# Nanobody design review: a bacterial DUF1858 domain-containing protein

Target, a bacterial DUF1858 domain-containing protein: MTSSGTVVHLQSKAMDRTGITREQLETMRIKDLLDAFPETAAVLYNHFGASCFGCPAVQKERLETGVLVHQADADHFYRDVMEEIQSVRTEKLD

Starting nanobody, numbered sequentially along the chain: QVQLVESGGGLVQPGGRLRLSCAASGFTSRIKLTQWYRQSPGTERELVAAIISANGRTDYGDSVKGRFTISRDNAKTTVYLEMNSLKPEDTATYYCSAIDRYGEYWGRGTQVTVSS

The predicted pose of the binder on its target:
Amino acid sequence: MTSSGTVVHLQSKAMDRTGITREQLETMRIKDLLDAFPETAAVLYNHFGASCFGCPAVQKERLETGVLVHQADADHFYRDVMEEIQSVRTEKLD
Amino acid sequence: QVQLVESGGGLVQPGGRLRLSCAASGFTSRIKLTQWYRQSPGTERELVAAIISANGRTDYGDSVKGRFTISRDNAKTTVYLEMNSLKPEDTATYYCSAIDRYGEYWGRGTQVTVSS
């Protein structure tokens, strides 16, 4: 009787951690990404450089803004972010 | 869990040189990023240098570019900060930080004092 409500709620939380999409990432703030997925710090350094950590105002900007400001390759950046998040979630050997 | 221990700080004259070490122990193979920060009394903590575990790329704070070099040993368990042409403004406590999937870890710091 509660399948629709329970399933939607549990799937919503699971998708926040495992099914994150590029569109969802684009509107996240840099700080939110680092809080949720600390491992992505290396990806941010690789694409944006050290400035993304040295300024609180920069950490509040959205990822899509950061890609433009730091002249990163958007397709490679989001691929690298998603691969890093998914690798951590699937640390089992497949 | 990762533990970090900094060493190599001390008193040095302006224009001098020091090498700091950050020795990591525990689950070090999972470290994605290692950083050096510094802080003087009454100031905010400042990023000094960073090195990415996966590809060895480095980056530096503007105030130290060209004078400081971050590197790591072949075993990738120790990260160094080579500091050249030291200035009184470099006087600070230097902290090592490491990041893995579970969070951020900090050492207790090592004091660097540049004074005549």
């Amino acid at each position: 009787m509660t399948s629709s409500g329970t399933v939607v709620h549990l799937q919503s939380k699971a998708m926040d951690r495992t099914g994150i999409t590029r569109e969802q990432l684009e509107t996240m703030r840099i700080k939110d990404l680092l809080d949720a997925f600390p491992e992505t710090a290396a990806v941010l350094y690789n694409h944006f450089g050290a400035s993304c950590f040295g300024c609180p105002a920069v950490q509040k900007e959205r990822l899509e803004t950061g890609v433009l400001v730091h002249q990163a390759d958007a397709d490679h950046f989001y691929r690298d972010v998603m691969e890093e998040i998914q690798s951590v979630r699937t640390e089992k050997l497949d | 869990q990762v533990q970090l221990v900094e060493s190599g700080g001390g008193l040095v004259q302006p224009g001098g040189r020091l090498r700091l070490s950050c020795a990591a122990s525990g689950f070090t193979s999972r470290i994605k990023l290692t950083q050096w920060y510094r802080q003087s009394p009454g100031t905010e903590r400042e990023l000094v240098a960073a090195i990415i575990s996966a590809n060895g790329r480095t980056d530096y704070g503007d105030s130290v570019k060209g004078r400081f070099t971050i590197s790591r040993d072949n075993a990738k368990t120790t990260v160094y900060l080579e500091m050249n042409s030291l200035k009184p403004e470099d006087t600070a406590t230097y902290y090592c930080s490491a990041i893995d999937r579970y969070g951020e870890y900090w050492g207790r710091g090592t004091q660097v004092t540049v004074s005549s």

Nothing was tested at the bench; all structures and effects on binding are a model's predictions.

## 1. K32I, R57K and D59T

The first mutant combined K32I in CDR1 with R57K and D59T in CDR2. The starting nanobody had no reliable placement on the target, so the old residues had no assignable partners. Predicted affinity fell. Removing a charge from each loop left the placement just as uncertain, and no contacts explained the decline.

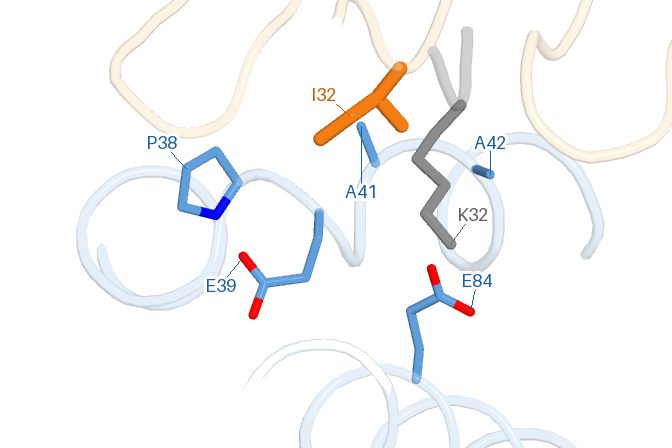
K32I near target P38, E39, A41, A42 and E84, with the old side chain gray, the new one orange and target residues blue. Only one of the repeated predictions is pictured each time, with dashes for its possible hydrogen bonds; the description keeps to bonds found in a majority of the models.

## 2. D59T, R101N and Y102G

D59T was paired with R101N and Y102G, which stripped a charge and a ring from CDR3, at positions with no known partners. This mutant underperformed in silico. It found no definite binding site either, and the parent sequence stayed.

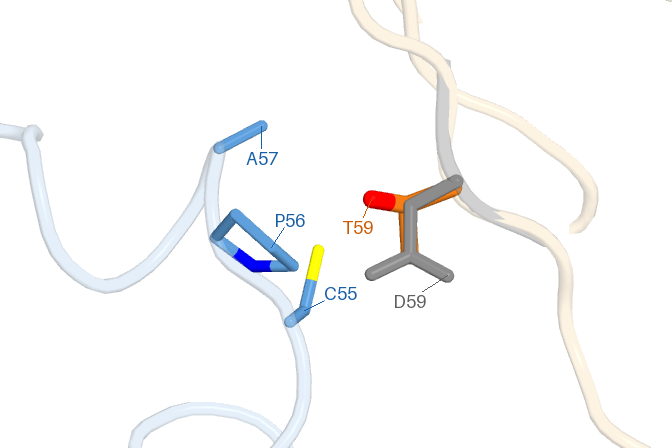
D59T near target C55, P56 and A57, with the parent overlaid on the mutant's pose.

## 3. L33K, R101A and G103L

L33K put a charge into CDR1, while R101A and G103L made CDR3 more hydrophobic; the old contacts were again undefined. Predicted binding was weaker. Without a dependable model of the complex, no structural cause could be assigned.

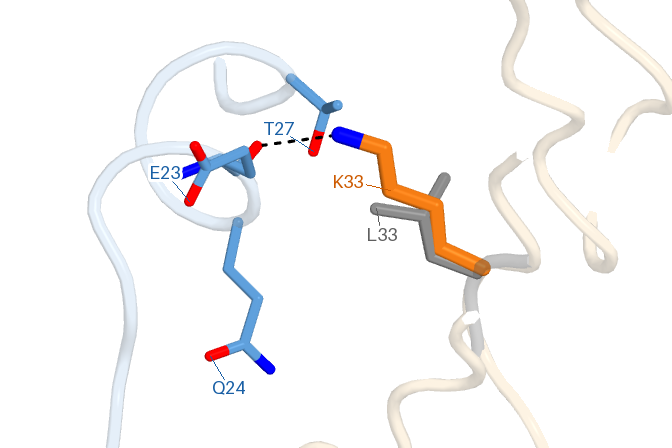
L33K near target E23, Q24 and T27, with the parent overlaid on the mutant's pose.

## 4. S29G, I52F and E104N

Each loop of the still unplaced parent received a replacement: S29G in CDR1, I52F in CDR2 and E104N in CDR3. The mutant was predicted to bind more weakly. Its position on the target remained unresolved, and it was set aside.

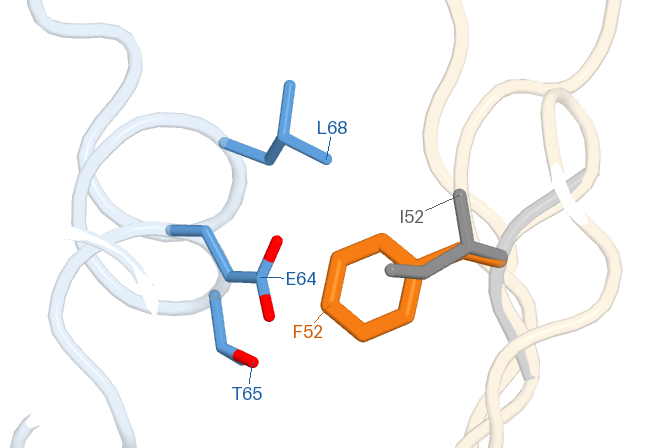
I52F near target E64, T65 and L68, with the parent overlaid on the mutant's pose.

## 5. R101W

R101W alone exchanged a flexible cation in CDR3, with no established partner, for a large aromatic ring. Predicted binding was reduced. Tryptophan here was not enough by itself to settle the nanobody on a site.

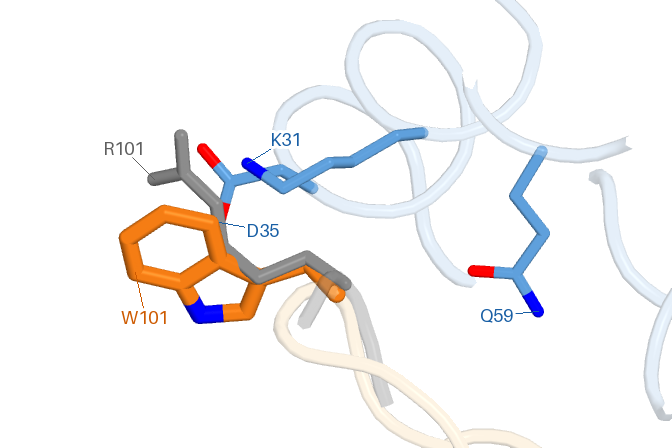
R101W near target K31, D35 and Q59, with the parent overlaid on the mutant's pose.

## 6. S29G, D59E and Y105W

S29G removed a side chain in CDR1, D59E lengthened an acid in CDR2, and Y105W enlarged a ring in CDR3. None of the old residues had defined contacts. Predicted affinity rose, and this mutant became the parent sequence.

A credible complex now appeared. Binder E59 lay against target Y45 and G49 and hydrogen-bonded to the backbone of target A50. Binder W105 rested on target V8, while G29 only grazed target E91. The larger side chains may have helped seat the nanobody, but no replacement could be credited individually.

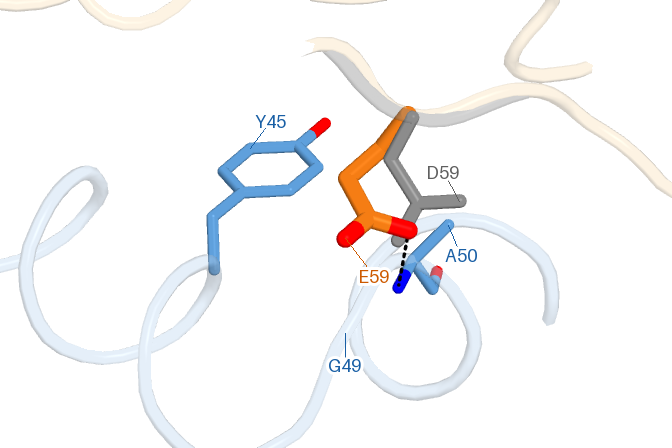
D59E near target Y45, G49 and A50, with the parent overlaid on the mutant's pose.

## 7. Q35Y, D100S and G103A

Q35Y replaced a CDR1 glutamine that hydrogen-bonded to target Y45. D100S and G103A altered CDR3 residues in light contact with the target, the former at P38 and E39, the latter at L10, Q11, S12 and P38. Predicted affinity fell sharply, and the mutant could no longer be placed reliably. A bulky ring crowding target Y45 was one plausible cause, though the CDR3 replacements may also have reshaped that loop.

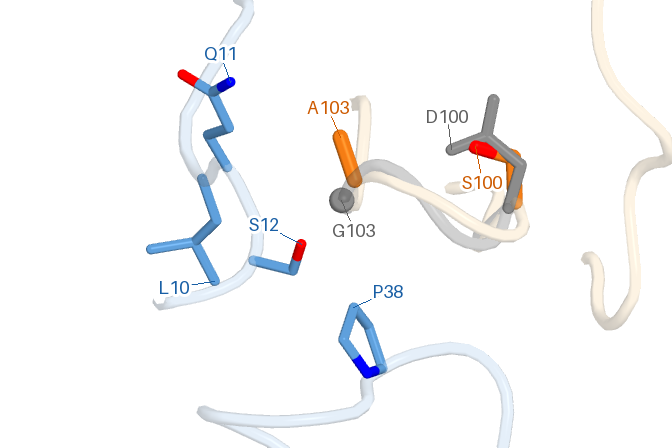
G103A and D100S near target L10, Q11, S12 and P38, overlaid on the parent's pose.

## 8. E59D

E59D shortened the CDR2 acid that touched target Y45, G49 and A50. Predicted binding was essentially unchanged, and the parent kept E59. Aspartate preserved the hydrogen bond to the backbone of target A50, lay against target Y45 and A50, and bonded to Y45 through its own backbone. Either length served, suggesting that D59E had not driven the gain in mutant 6.

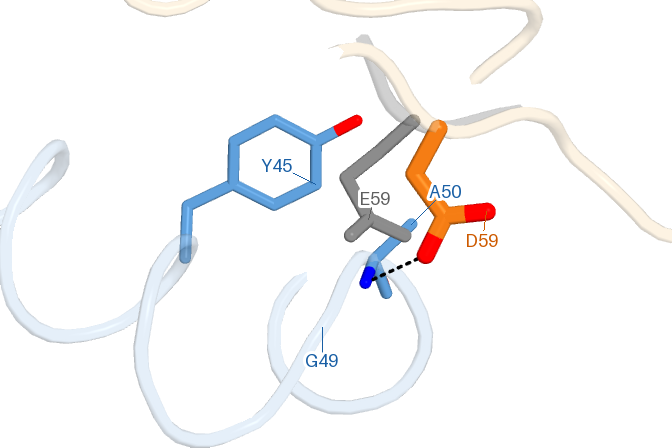
E59D with target Y45, G49 and A50.

## 9. L33D, I99M and R101W

L33D charged a CDR1 leucine that sat against target A41 and Y45. In CDR3, I99M changed a neighbor of target P38, and R101W removed an arginine lying along target E39, V88 and E91, close to the like charge of target R17. The mutant underperformed badly in silico and lost its defined placement. Burying aspartate in a hydrophobic contact was the likeliest cost, although it was not tested alone.

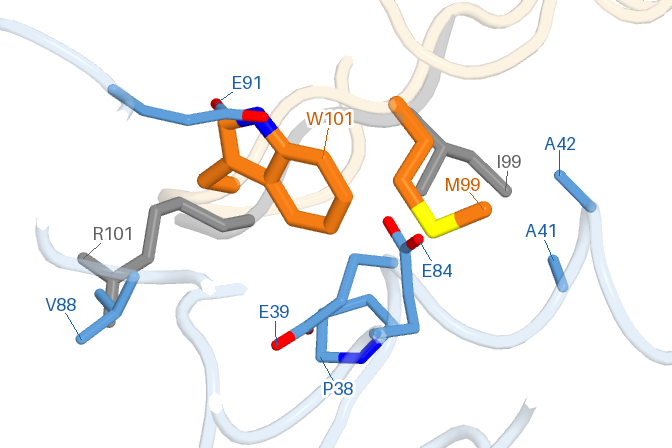
R101W and I99M near target P38, E39, A41, A42, E84, V88 and E91, overlaid on the parent's pose.

## 10. T28V and G29R

T28V and G29R changed the CDR1 rim, where T28 brushed target K92 and L93 and G29 brushed target E91. Predicted binding was weaker, with no trustworthy complex. Such faint contacts did not explain the loss; the loop may have needed glycine's small size or flexibility more than a cation near target E91.

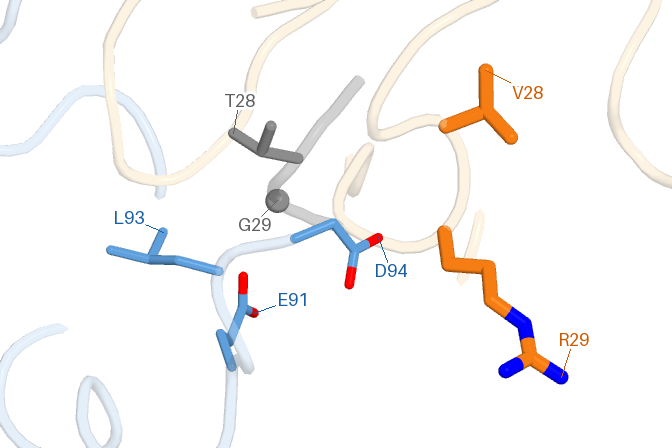
T28V and G29R near target E91, L93 and D94, overlaid on the parent's pose.

## 11. K32R

K32R replaced a CDR1 lysine that lay against target E39 and formed a salt bridge with target E84. The mutant was predicted to bind more tightly and became the parent sequence.

Arginine kept the E39 contact, bridged both target E84 and E91, and hydrogen-bonded to target S87. Its broad guanidinium group probably suited this acidic patch because it can engage several acceptors at once. Elsewhere, binder R30 gained a salt bridge to target E84, T28 a backbone hydrogen bond to target D94, and I99 a contact with target A41, while binder L47 left target Y45.

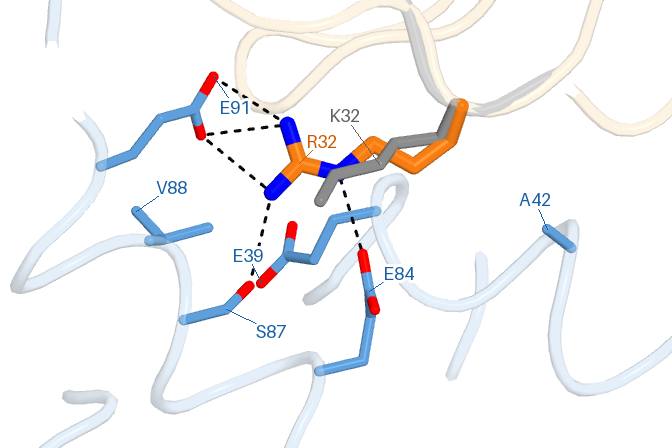
K32R with target E39, A42, E84, S87, V88 and E91.

## 12. A50G, R101W and W105Y

A50G removed a CDR2 methyl group that touched target Y45. R101W replaced an arginine now contacting target V88 and L93 and bonded to the V88 backbone, and W105Y shrank a ring that skimmed target V7 and V8. Predicted binding was greatly reduced. No reliable complex remained to show which replacement was responsible.

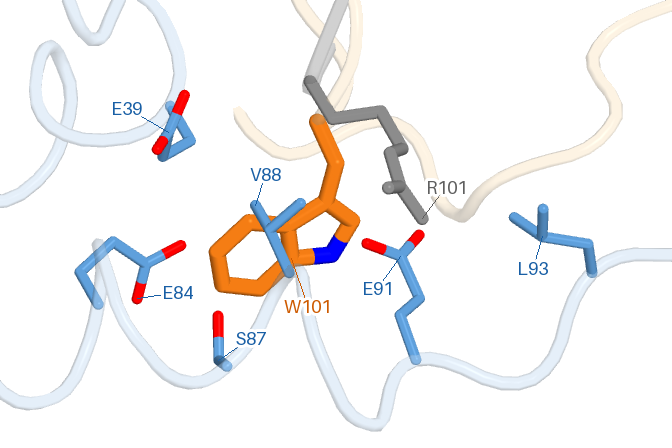
R101W near target E39, E84, S87, V88, E91 and L93, overlaid on the parent's pose.

## 13. A50G, R101W and Y102R

A50G and R101W were made again in the same parent, now with Y102R, at a CDR3 tyrosine only loosely touching target H9, Q11, P38 and L93. This mutant outperformed the parent sequence in silico, and all three replacements were carried forward.

The backbone of binder G50 hydrogen-bonded to target Y45, and W101 spread across target E39, V88, E91 and K92. Binder R102 used its backbone to bond with target H9 and the backbone of target S12. Binder L47 gained target F53, while T28 lost its bond to target D94. Because the new bonds at 102 came from the main chain, arginine may have helped by changing how CDR3 lay.

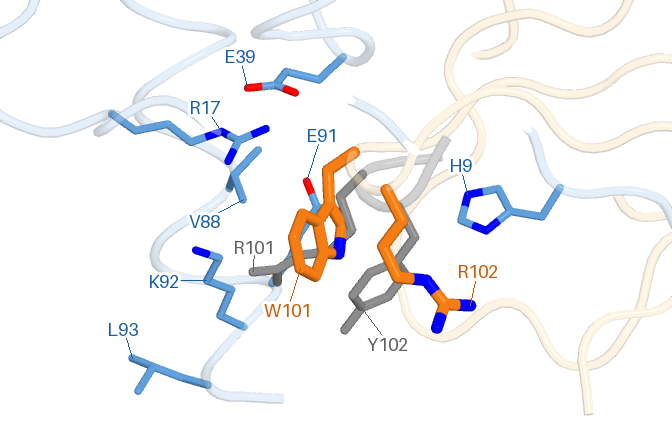
R101W and Y102R with target H9, R17, E39, V88, E91, K92 and L93.

## 14. W105Y

W105Y alone replaced the CDR3 tryptophan, which now rested on target V7 and H9. Predicted affinity held about level, so W105 stayed. Tyrosine covered the same residues and added a hydrogen bond to target H9, suggesting that either ring sufficed. This mutant differed from mutant 12 only by Y102R, which isolated that replacement as decisive in this background.

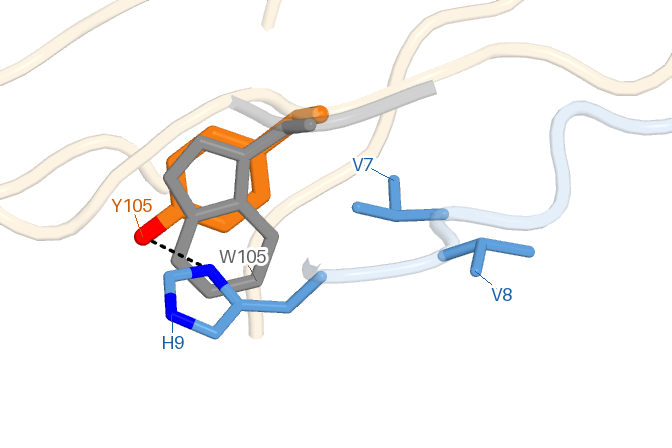
W105Y with target V7, V8 and H9.

## 15. L33K and I52Y

L33K put a cation where leucine met target A41, Y45 and F53, and I52Y enlarged a CDR2 residue fitted against target A42, Y45 and N46. Predicted affinity fell steeply, and the placement became uncertain. This helical face probably tolerated buried charge or extra bulk poorly. Both charges at binder position 33 had now accompanied losses, though always alongside other replacements.

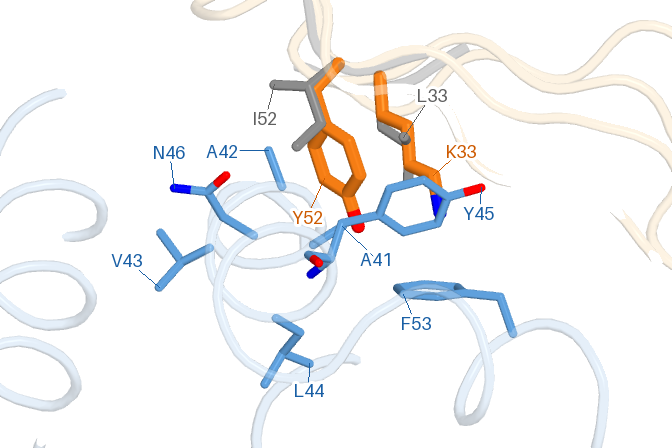
I52Y and L33K near target A41, A42, V43, L44, Y45, N46 and F53, overlaid on the parent's pose.

## 16. R32K, E59D and W105Y

R32K, E59D and W105Y restored three starting residues. Binder R32 had engaged target E39, A42, E84, S87 and E91; E59 had touched target Y45 and A50, and W105 target V7 and H9. The mutant was predicted to bind far more weakly.

Lysine kept the salt bridges to target E84 and E91 but lost target S87 and A42. Binder D59 hydrogen-bonded to target Y45 and A50, while Y105 only skimmed target V7 and V8. Binder R30, L47 and I52 lost target E84, G54 and A42, respectively. Since E59D and W105Y had each been neutral alone, R32K was the likeliest cause, although the replacements may have compounded one another.

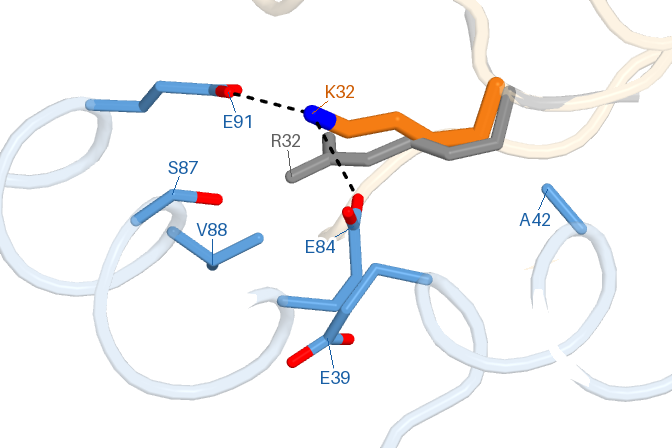
R32K with target E39, A42, E84, S87, V88 and E91.

## 17. I52V and W101H

I52V trimmed the side chain touching target A42, Y45 and N46, and W101H reduced the ring lying on target E39, V88, E91 and K92. Predicted binding improved, and both replacements entered the parent sequence.

Valine retained target A42 and Y45, and binder R57 gained packing against Y45 and a hydrogen bond to its backbone. Histidine contacted target E39, V88 and L93. The shorter valine may have made room for R57, and a smaller polar ring may have suited the partly acidic surface, but the two effects were not separated.

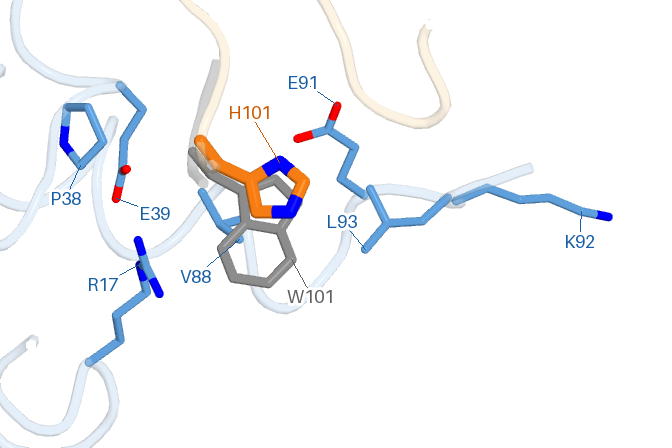
W101H with target R17, P38, E39, V88, E91, K92 and L93.

## 18. G50D, E59Y and G103Y

G50D and G103Y added side chains to glycines that lightly touched the target, the first at Y45 and the second at H9 and P38. E59Y replaced the acid lying on target Y45, G49 and A50. Predicted binding was much weaker, and no dependable complex formed. The glycines may have marked places with little spare room, though the tyrosine at 59 could also have interfered.

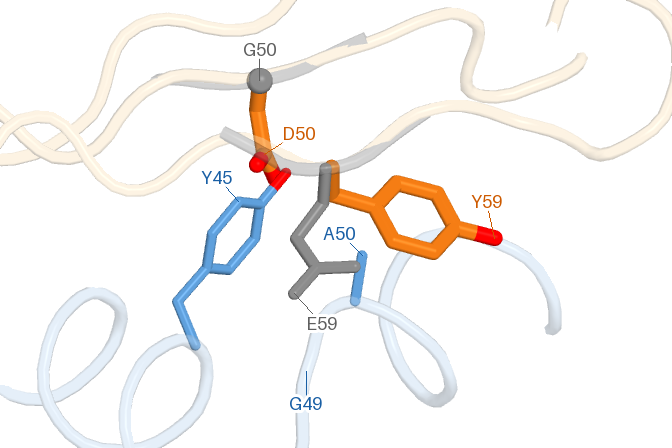
E59Y and G50D near target Y45, G49 and A50, overlaid on the parent's pose.

## The resulting design and what the target favors

Mutant 17 was the best overall, with far stronger predicted binding than the starting nanobody. It carried S29G, K32R, A50G, I52V, D59E, R101H, Y102R and Y105W.

Final sequence: QVQLVESGGGLVQPGGRLRLSCAASGFTGRIRLTQWYRQSPGTERELVAGIVSANGRTEYGDSVKGRFTISRDNAKTTVYLEMNSLKPEDTATYYCSAIDHRGEWWGRGTQVTVSS

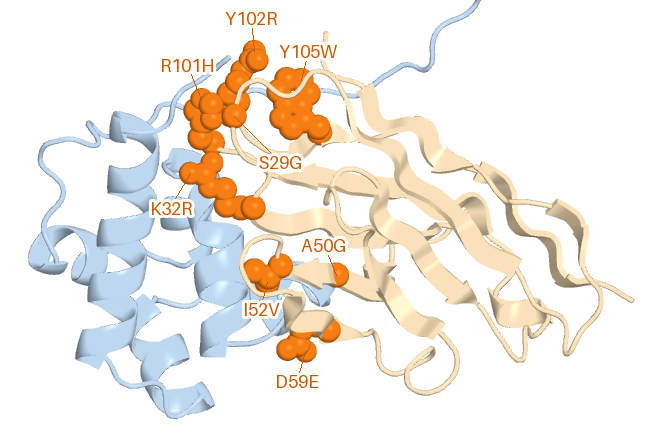
The final complex, with the target pale blue, the binder pale orange and side chains that differ from the start as orange spheres.

The predictions favored a close fit around target Y45 and neighboring A41, A42 and F53. The binder supplied modest aliphatic side chains at L33, L47 and V52, with I99 on target P38 and A41. Around them, binder Q35, N55 and R57 hydrogen-bonded to target Y45 or N46, and either acid served at position 59.

At the acidic patch of target E84 and E91, the predictions preferred arginine to lysine at binder position 32, supported by R30. In CDR3 they favored R102, and accepted histidine or tryptophan at 101 only in its company. Along the target's N-terminal stretch, binder E104 and W106 paired backbones with target H9 and V7, and position 105 took tryptophan or tyrosine when R32 and R102 were present.

The predictions disfavored charge at binder position 33, large rings at 35 and 52, and larger residues in place of the glycines at 29, 50 and 103. Those cautions came from combined replacements, so they were less certain than the preference for arginine at 32 and 102.